Q: The target is TreE, from Bacteroidota: MKLITLISKITDSVGLDQFYVEQKLDVESEALIIYMKESLDLDSEVYVFPIEETEDDLVFEKDGVKYVQFFPIEYVLDLIESDLDLKTGAYTDKEIAERLLEYRLNDA

The starting antibody Fv, numbered sequentially along its heavy (HC) and light (LC) chains, is: VH: QVQLQQSGPRLVRPSQTLSLTCAISGDSISNKTLSWNWIRQSPSRGLEWLGYTRLRSSWLNDYAVSVKSRITVNPDTSRNQFTLQLNSVTPEDTALYYCARLDYYGKLDYWGQGTLVTVSS VL: QSALTQPASVSGSPGQSITISCTGTSSDVERIGPVSWYQQHPDKAPKVLLYYARIRASGVSSRFSGSKSGNTASLTISGLQAEDQADYHCSSSKGRGPPVFGGGTKLTVL

A model of the two together, with the target as the first chain:
């Protein structure tokens, strides 16, 4: 899935629980981390891995595929909630994704 | 490497304003993934988070309920520093004050050297 | 009182293992939030040891390990050394709020 699709799934409390089930994610994990396949790009495929598997690696390799760390899911939710204008419908899911990517790229 | 350097007076009279500065080197106060925090420590209360400033679409602040009416944290992007102002201090505000960087994992990974502030007549 | 409870002190001999607990003071419907552990030597600022309960910060010895179960997090120090004598603090965020601290634990190495 793309970052834009991930945002729409995790921003609804019912949708978030369903997303964990669909992705077979361990809810007992200390943190669930969003990774982007190959590069930090809006068009990159996104995946979610538990921190116990990635050990917080910035670049994580699994089955010959390279993944670049984006943000923890909980941090993404915090960013969206702390900017209430993003939650009030002032921004589309694409605009939210673009803002989050900007935050991640400025961290580099 | 990141360093936080504190400055400010060590003795403050009751009812005055406590004012401290934290200068940042090796990083930018405008890094949108971080927050810039003030924390104090005393034998009776241990470590106590006081407040932070952080940059998103604009500068956002949050403060501990215990000091919310008296505290201000201000960023200064031109000097790459942030300040603490705590108004109307009493002897109960006597503590060792730290500035610290909070990252997006929720860890305080860089701390200032600490400033022992005594509030006394 | 702090929202996180730690023992006031613990002690151990060189080479032994010790564990320091950090427990939420009220049981709500959610588990304890992300936990970090800090080591503080006398007259020094705290230094982060662990975050997300068990992930070691850069440069931290593998003698430091962490765990979390329900509303309690634990820091374990194996192969105890004299330089481990310090204060240890846990912190947690309730939900996505600002961090709160435990009362601190003084570790004495005998």
């Amino acid at each position: 899935m793309k970052l834009i699709t991930l945002i729409s799934k995790i921003t609804d409390s019912v949708g978030l629980d369903q997303f964990y089930v669909e992705q077979k994610l361990d809810v007992e994990s200390e943190a669930l981390i969003i990774y982007m396949k190959e590069s930090l790009d809006l068009d990159s495929e996104v995946y979610v891995f538990p921190i116990e598997e990635t050990e917080d690696d910035l670049v994580f390799e699994k089955d010959g595929v390279k993944y670049v760390q984006f943000f923890p899911i909980e941090y993404v939710l915090d960013l969206i909630e702390s900017d209430l204008d993003l939650k009030t419908g002032a921004y589309t899911d694409k605009e939210i994704a673009e803002r989050l990517l900007e935050y991640r790229l400025n961290d580099a | 490497q990141v360093q936080l350097q504190q400055s400010g007076p060590r003795l403050v009279r009751p009812s005055q304003t406590l004012s401290l500065t934290c200068a940042i080197s090796g990083d930018s106060i405008s890094n949108k993934t971080l927050s810039w925090n003030w924390i104090r420590q005393s034998p009776s209360r241990g470590l106590e988070w006081l407040g932070y400033t952080r940059l998103r679409s604009s500068w956002l602040n949050d403060y501990a309920v215990s000091v919310k009416s008296r505290i201000t944290v201000n960023p200064d992007t031109s000097r790459n520093q942030f300040t603490l102002q705590l108004n109307s201090v009493t002897p109960e505000d006597t503590a060792l004050y730290y500035c610290a960087r909070l990252d997006y994992y929720g860890k305080l990974d860089y701390w200032g050297q600490g400033t022992l502030v005594t509030v006394s007549s | 009182q702090s929202a996180l409870t730690q023992p006031a002190s613990v002690s151990g001999s060189p080479g032994q293992s010790i564990t320091i607990s950090c427990t939420g003071t009220s049981s709500d419907v959610e588990r304890i939030g992300p936990v970090s552990w800090y080591q503080q030597h006398p007259d020094k600022a705290p230094k982060v040891l662990l975050y997300y309960a068990r992930i070691r910060a850069s440069g931290v010895s593998s003698r430091f390990s962490g765990s979390k179960s329900g509303n309690t997090a634990s820091l374990t120090i194996s192969g105890l050394q004299a330089e481990d004598q310090a204060d240890y603090h846990c912190s947690s965020s309730k939900g996505r709020g600002p961090p709160v601290f435990g009362g601190g634990t003084k570790l004495t190495v005998l």

A: All structures and binding outcomes here are computed, not measured.

Q: What is the expected effect of LC A53S, in CDR-L2?

A: The starting design has no reliable pose, so LC Ala53 has no assignable contacts. The change is expected to diminish binding. The pose stays uncertain, offering no explanation.

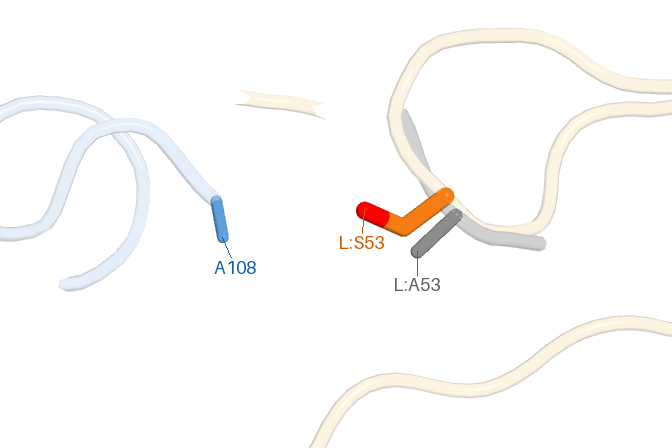
LC A53S is shown with target Ala108, with the old side chain gray, the new one orange and the target blue. Only one of the repeated predictions is pictured each time, with dashes for its possible hydrogen bonds; the text counts only contacts that most of the models share.

Q: Is HC R56K, in CDR-H2, harmful or helpful?

A: The arginine's partners are likewise unknown. The change is predicted to be harmful. Lysine keeps the charge, but no dependable contacts show why it falls short.

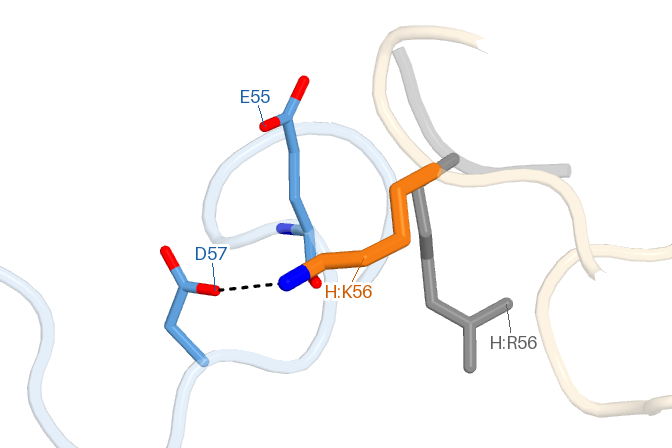
HC R56K is shown with target Glu55 and Asp57.

Q: Can HC L60I together with LC A53V be regarded as beneficial?

A: Neither original residue can be placed against the target. The pair is predicted to be detrimental. The complex remains unresolved, and the two effects cannot be separated.

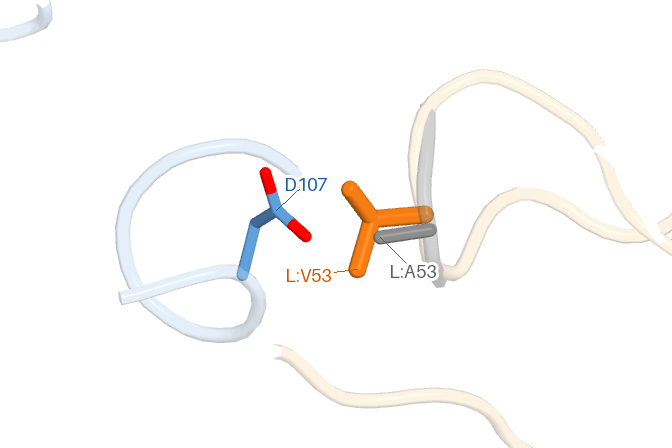
LC A53V is shown with target Asp107.

Q: Does HC Y104R, in CDR-H3, reduce the hold on the target?

A: What this tyrosine touches in the starting design is unclear. The predicted hold is reduced, again without a trustworthy pose to explain it.

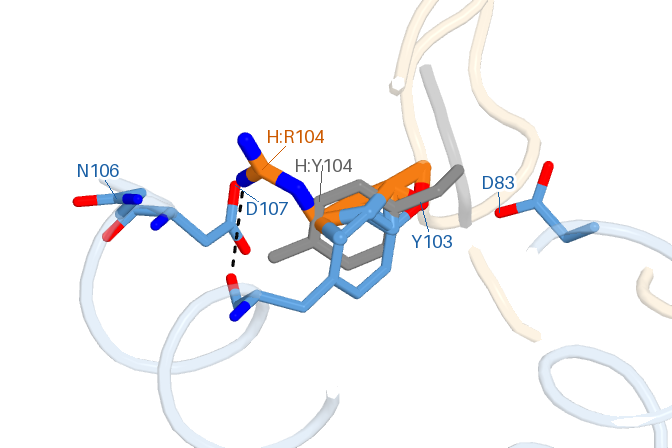
HC Y104R is shown with target Asp83, Tyr103, Asn106 and Asp107.

Q: Where does LC R96L, in CDR-L3, stand relative to the start?

A: LC Arg96 has no defined partners. This candidate is predicted to be far ahead and becomes the current lead. A credible pose appears, with leucine grazing target Tyr75 and Asp78 on a helix. A compact hydrophobic side chain may fit there better than a long charged one, though such light contact hardly explains the whole gain.

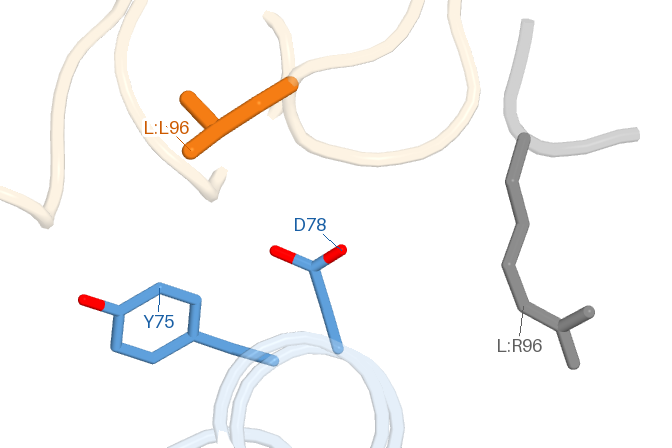
LC R96L is shown with target Tyr75 and Asp78.

Q: What should LC R31H plus LC L96F do to binding?

A: LC Arg31 forms a salt bridge with target Glu28 and hydrogen-bonds to the backbone of target Val27, while LC Leu96 brushes the helix. The pair is expected to diminish binding. The pose becomes uncertain, perhaps through a lost salt bridge, the bulkier phenylalanine, or both.

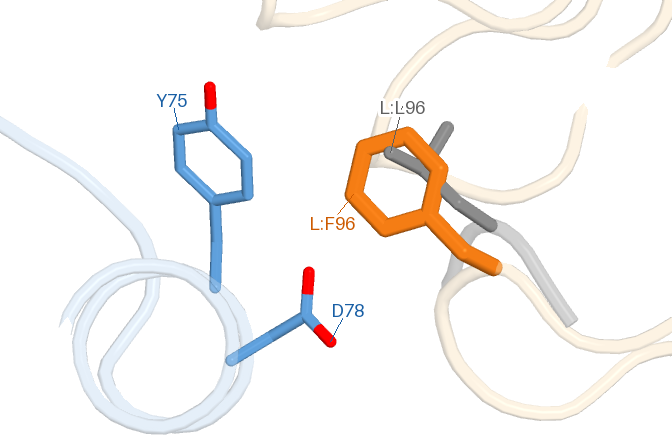
LC L96F is shown with target Tyr75 and Asp78.

Q: Is combining HC L55Y and HC Y105N harmful or helpful?

A: HC Leu55 has no consistent target contact. HC Tyr105 hydrogen-bonds to target Asp56 and Gln69 and rests against that aspartate. The combination is predicted to help, and both changes join the current lead. HC Tyr55 still lacks a steady partner, and HC Asn105 only skims target Asp56 and Pro72. These contacts do not explain the gain, and neither change can take sole credit.

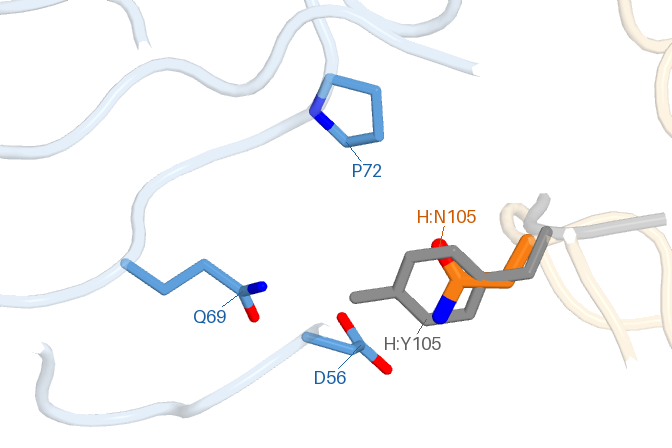
HC Y105N is shown with target Asp56, Gln69 and Pro72.

Q: Is HC T33H, in CDR-H1, beneficial?

A: The threonine sits against target Tyr75 and Asp107. Replacing it is predicted to be strongly detrimental. No reliable pose remains, possibly because histidine's ring is too large for the space.

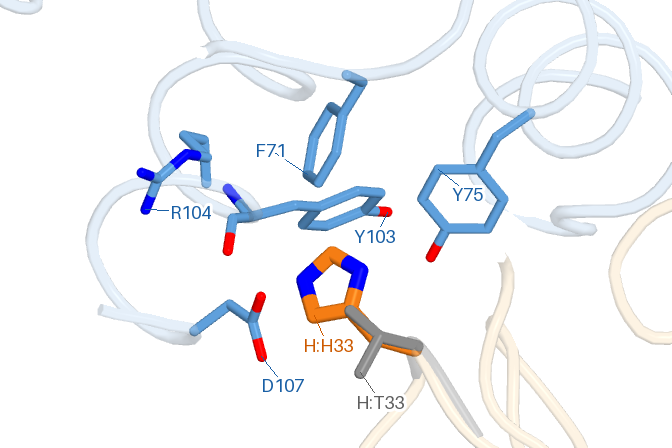
HC T33H is shown with target Phe71, Tyr75, Tyr103 and Asp107.

Q: Does LC Y52K, in CDR-L2, loosen the hold?

A: The tyrosine lies against target Glu30, Ala31 and Ile51. The predicted hold is greatly reduced. Lysine keeps only the Ile51 contact, and LC Arg31 loses its packing against target Glu28. The broad ring seems more useful here than a positive charge, despite the nearby glutamate.

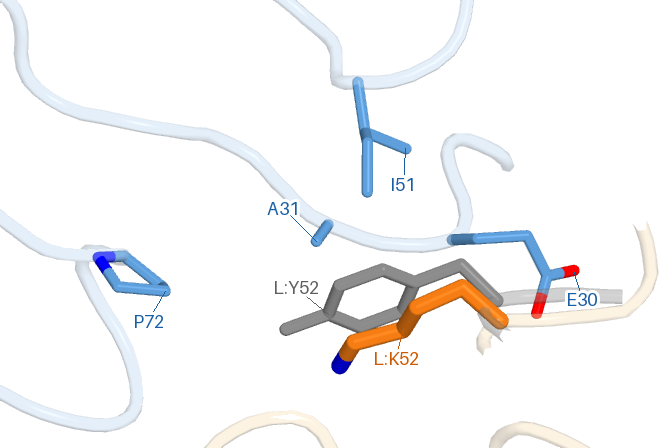
LC Y52K is shown with target Glu30, Ala31, Ile51 and Pro72.

Q: Where does HC Y104T stand against the current lead?

A: HC Tyr104 nestles against target Phe71, Pro72 and Tyr75. The candidate is predicted to fall far behind. Its pose is unresolved, and threonine is probably too small to cover this patch of rings.

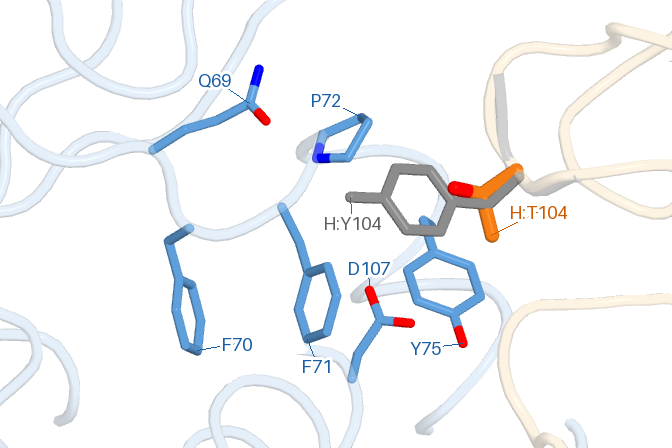
HC Y104T is shown with target Phe71, Pro72 and Tyr75.

Q: What effect is expected from LC L96I?

A: In the current lead, the leucine packs against target Tyr75. Essentially no effect on binding is expected, so leucine stays. Isoleucine just reaches target Asp78. HC Ser57 gains packing with target Asp83 and HC Asn105 a hydrogen bond to target Asp56, while HC Arg56 loses its packing with target Leu79 and its hydrogen bond to target Ser82. These shifts may cancel out.

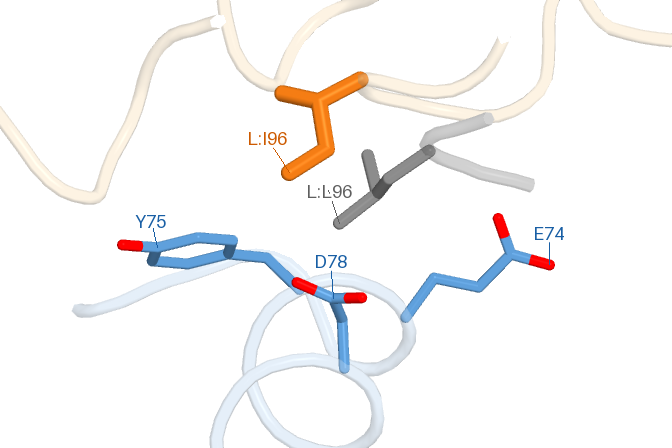
LC L96I is shown with target Glu74, Tyr75 and Asp78.

Q: Does HC N31R, in CDR-H1, harm or help the complex?

A: The asparagine makes only glancing contact with target Asp107. The change is predicted to be very harmful. Arginine also merely grazes that aspartate, the pose shifts, and HC Arg56 loses its hydrogen bond to target Ser82. Accommodating the longer side chain may displace the binder without earning a salt bridge.

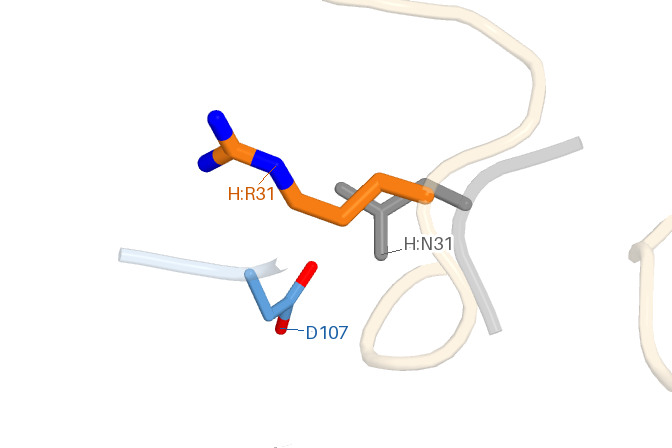
HC N31R is shown with target Asp107.

Q: Can LC G95F, in CDR-L3, be considered beneficial?

A: The glycine has no lasting target contact. The change is predicted to be detrimental. Phenylalanine packs against target Pro72, Glu74 and Tyr75, but LC Arg31 stops packing against target Glu28. The loop may need glycine's flexibility or small size more than added contact.

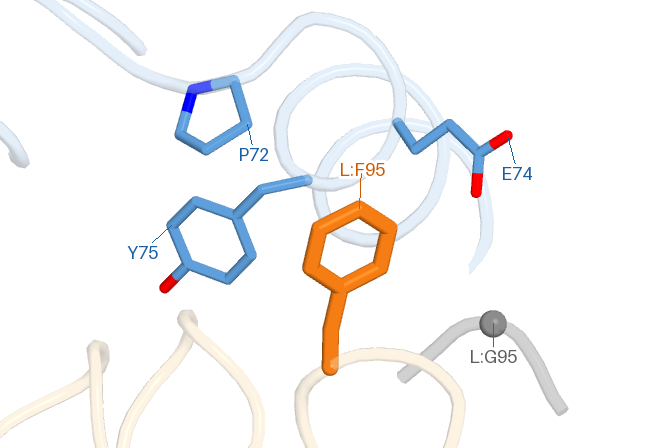
LC G95F is shown with target Pro72, Glu74 and Tyr75.

Q: Does HC Y104R reduce the hold when made in the current lead?

A: Here the tyrosine covers target Phe71, Pro72 and Tyr75. The modelled hold is sharply reduced, and the binder can no longer be placed reliably. Since threonine also fares badly, this patch probably prefers an aromatic ring, which arginine's length cannot replace.

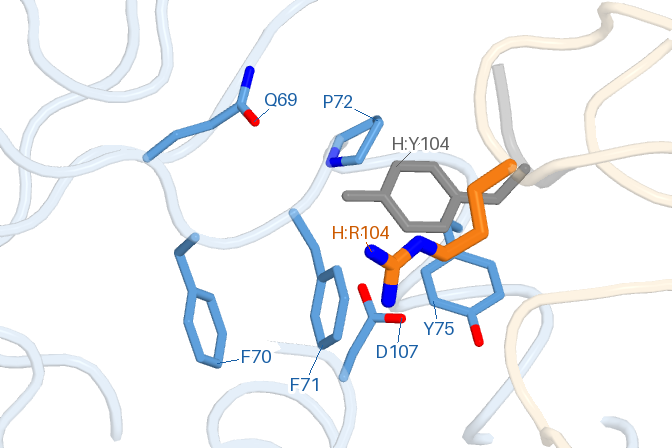
HC Y104R is shown with target Phe71, Pro72 and Tyr75.

Q: How does LC A53I compare with the current lead?

A: The alanine tucks against target Glu30. This candidate is predicted to be far behind and has no dependable pose. Space may be tight, which would fit the earlier setbacks with serine and, less directly, the pair containing valine.

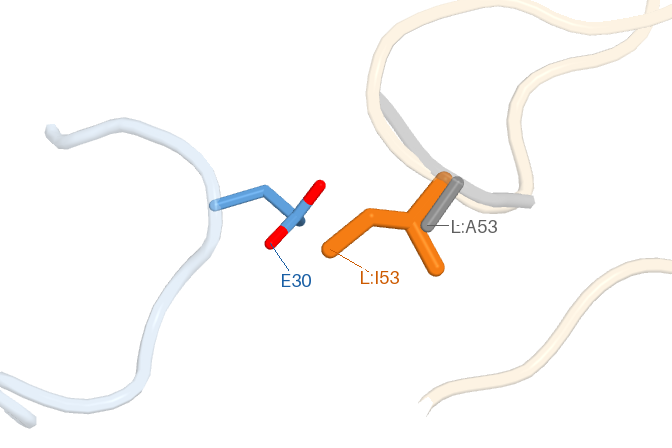
LC A53I is shown with target Glu30.

Q: What is expected from HC N31V with LC Y51V?

A: HC Asn31 brushes target Asp107, while LC Tyr51, a framework residue, packs against target Asp56 and hydrogen-bonds to it. Binding is expected to diminish greatly. The pose becomes uncertain. Valine cannot supply the tyrosine's hydrogen bond, but either change could be responsible.

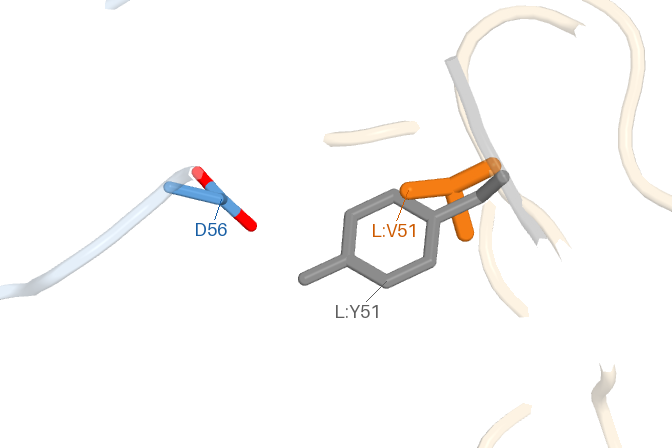
LC Y51V is shown with target Asp56.

Q: Is HC S57G with LC Y51W harmful or helpful?

A: HC Ser57 lightly contacts target Asp83, and LC Tyr51 bonds to target Asp56. The pair is predicted to be very harmful, leaving no convincing pose. Tryptophan is larger and lacks the hydroxyl, while glycine may loosen CDR-H2, so the cause remains open.

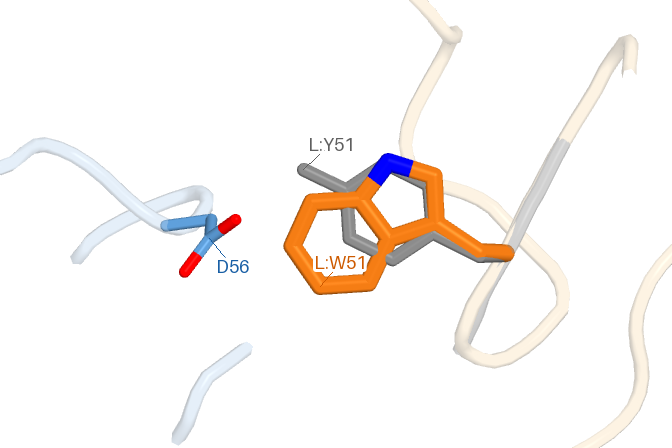
LC Y51W is shown with target Asp56.

Q: Can LC G33R, in CDR-L1, be regarded as beneficial?

A: The glycine just reaches target Glu30. The change is predicted to be beneficial and joins the current lead. Arginine's own contact with Glu30 stays marginal, but HC Ser57 now packs against target Leu84, and the LC Ala53 backbone hydrogen-bonds to target Glu30. The benefit may be indirect, through better seating or general attraction to an acidic surface.

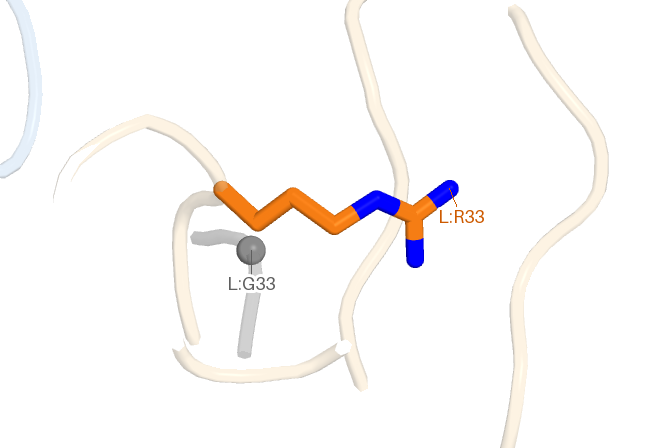
LC G33R is shown with no target residue close enough to be drawn.

Q: Which design comes out best overall?

A: The one carrying LC R96L, HC L55Y, HC Y105N and LC G33R. It has a confidently modelled interface and is predicted to bind far better than the start: VH: QVQLQQSGPRLVRPSQTLSLTCAISGDSISNKTLSWNWIRQSPSRGLEWLGYTRYRSSWLNDYAVSVKSRITVNPDTSRNQFTLQLNSVTPEDTALYYCARLDYNGKLDYWGQGTLVTVSS VL: QSALTQPASVSGSPGQSITISCTGTSSDVERIRPVSWYQQHPDKAPKVLLYYARIRASGVSSRFSGSKSGNTASLTISGLQAEDQADYHCSSSKGLGPPVFGGGTKLTVL

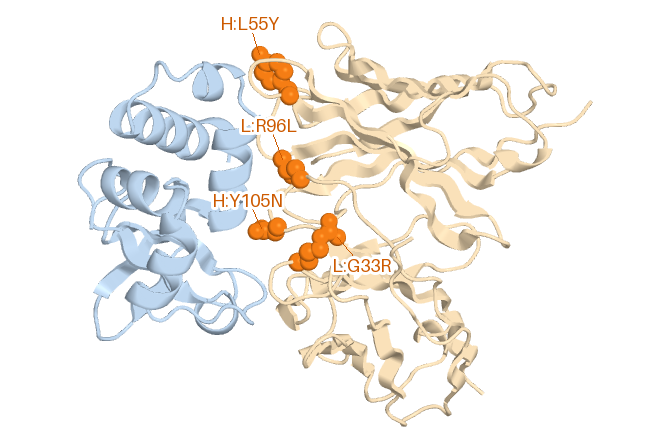
The whole final complex is shown with the target pale blue, the binder pale orange and side chains that differ from the start as orange spheres.

Q: What does this target want from a binder?

A: The predictions favor close packing around target Tyr75: an aromatic ring at HC Tyr104, a compact side chain at HC Thr33, and leucine or isoleucine at LC position 96.

The acidic surroundings are met by positive charges and hydrogen bonds. In the modelled complex, salt bridges join HC Arg54 and Arg56 to target Asp78, HC Lys32 to target Asp83, and LC Lys68 to target Glu30, though no candidate isolates their value in this pose. HC Ser57 hydrogen-bonds to target Asp83, and LC Tyr51 to target Asp56. Around target Glu30, the predictions favor the ring of LC Tyr52, a small LC Ala53 and arginine at LC position 33.

They disfavor trading the packing tyrosines, HC Tyr104 and LC Tyr52, for positive charges, and adding bulk at HC Asn31, HC Thr33, LC Ala53 or LC Gly95. Even on this acidic target, extra positive charge appears to help only where it preserves the fit.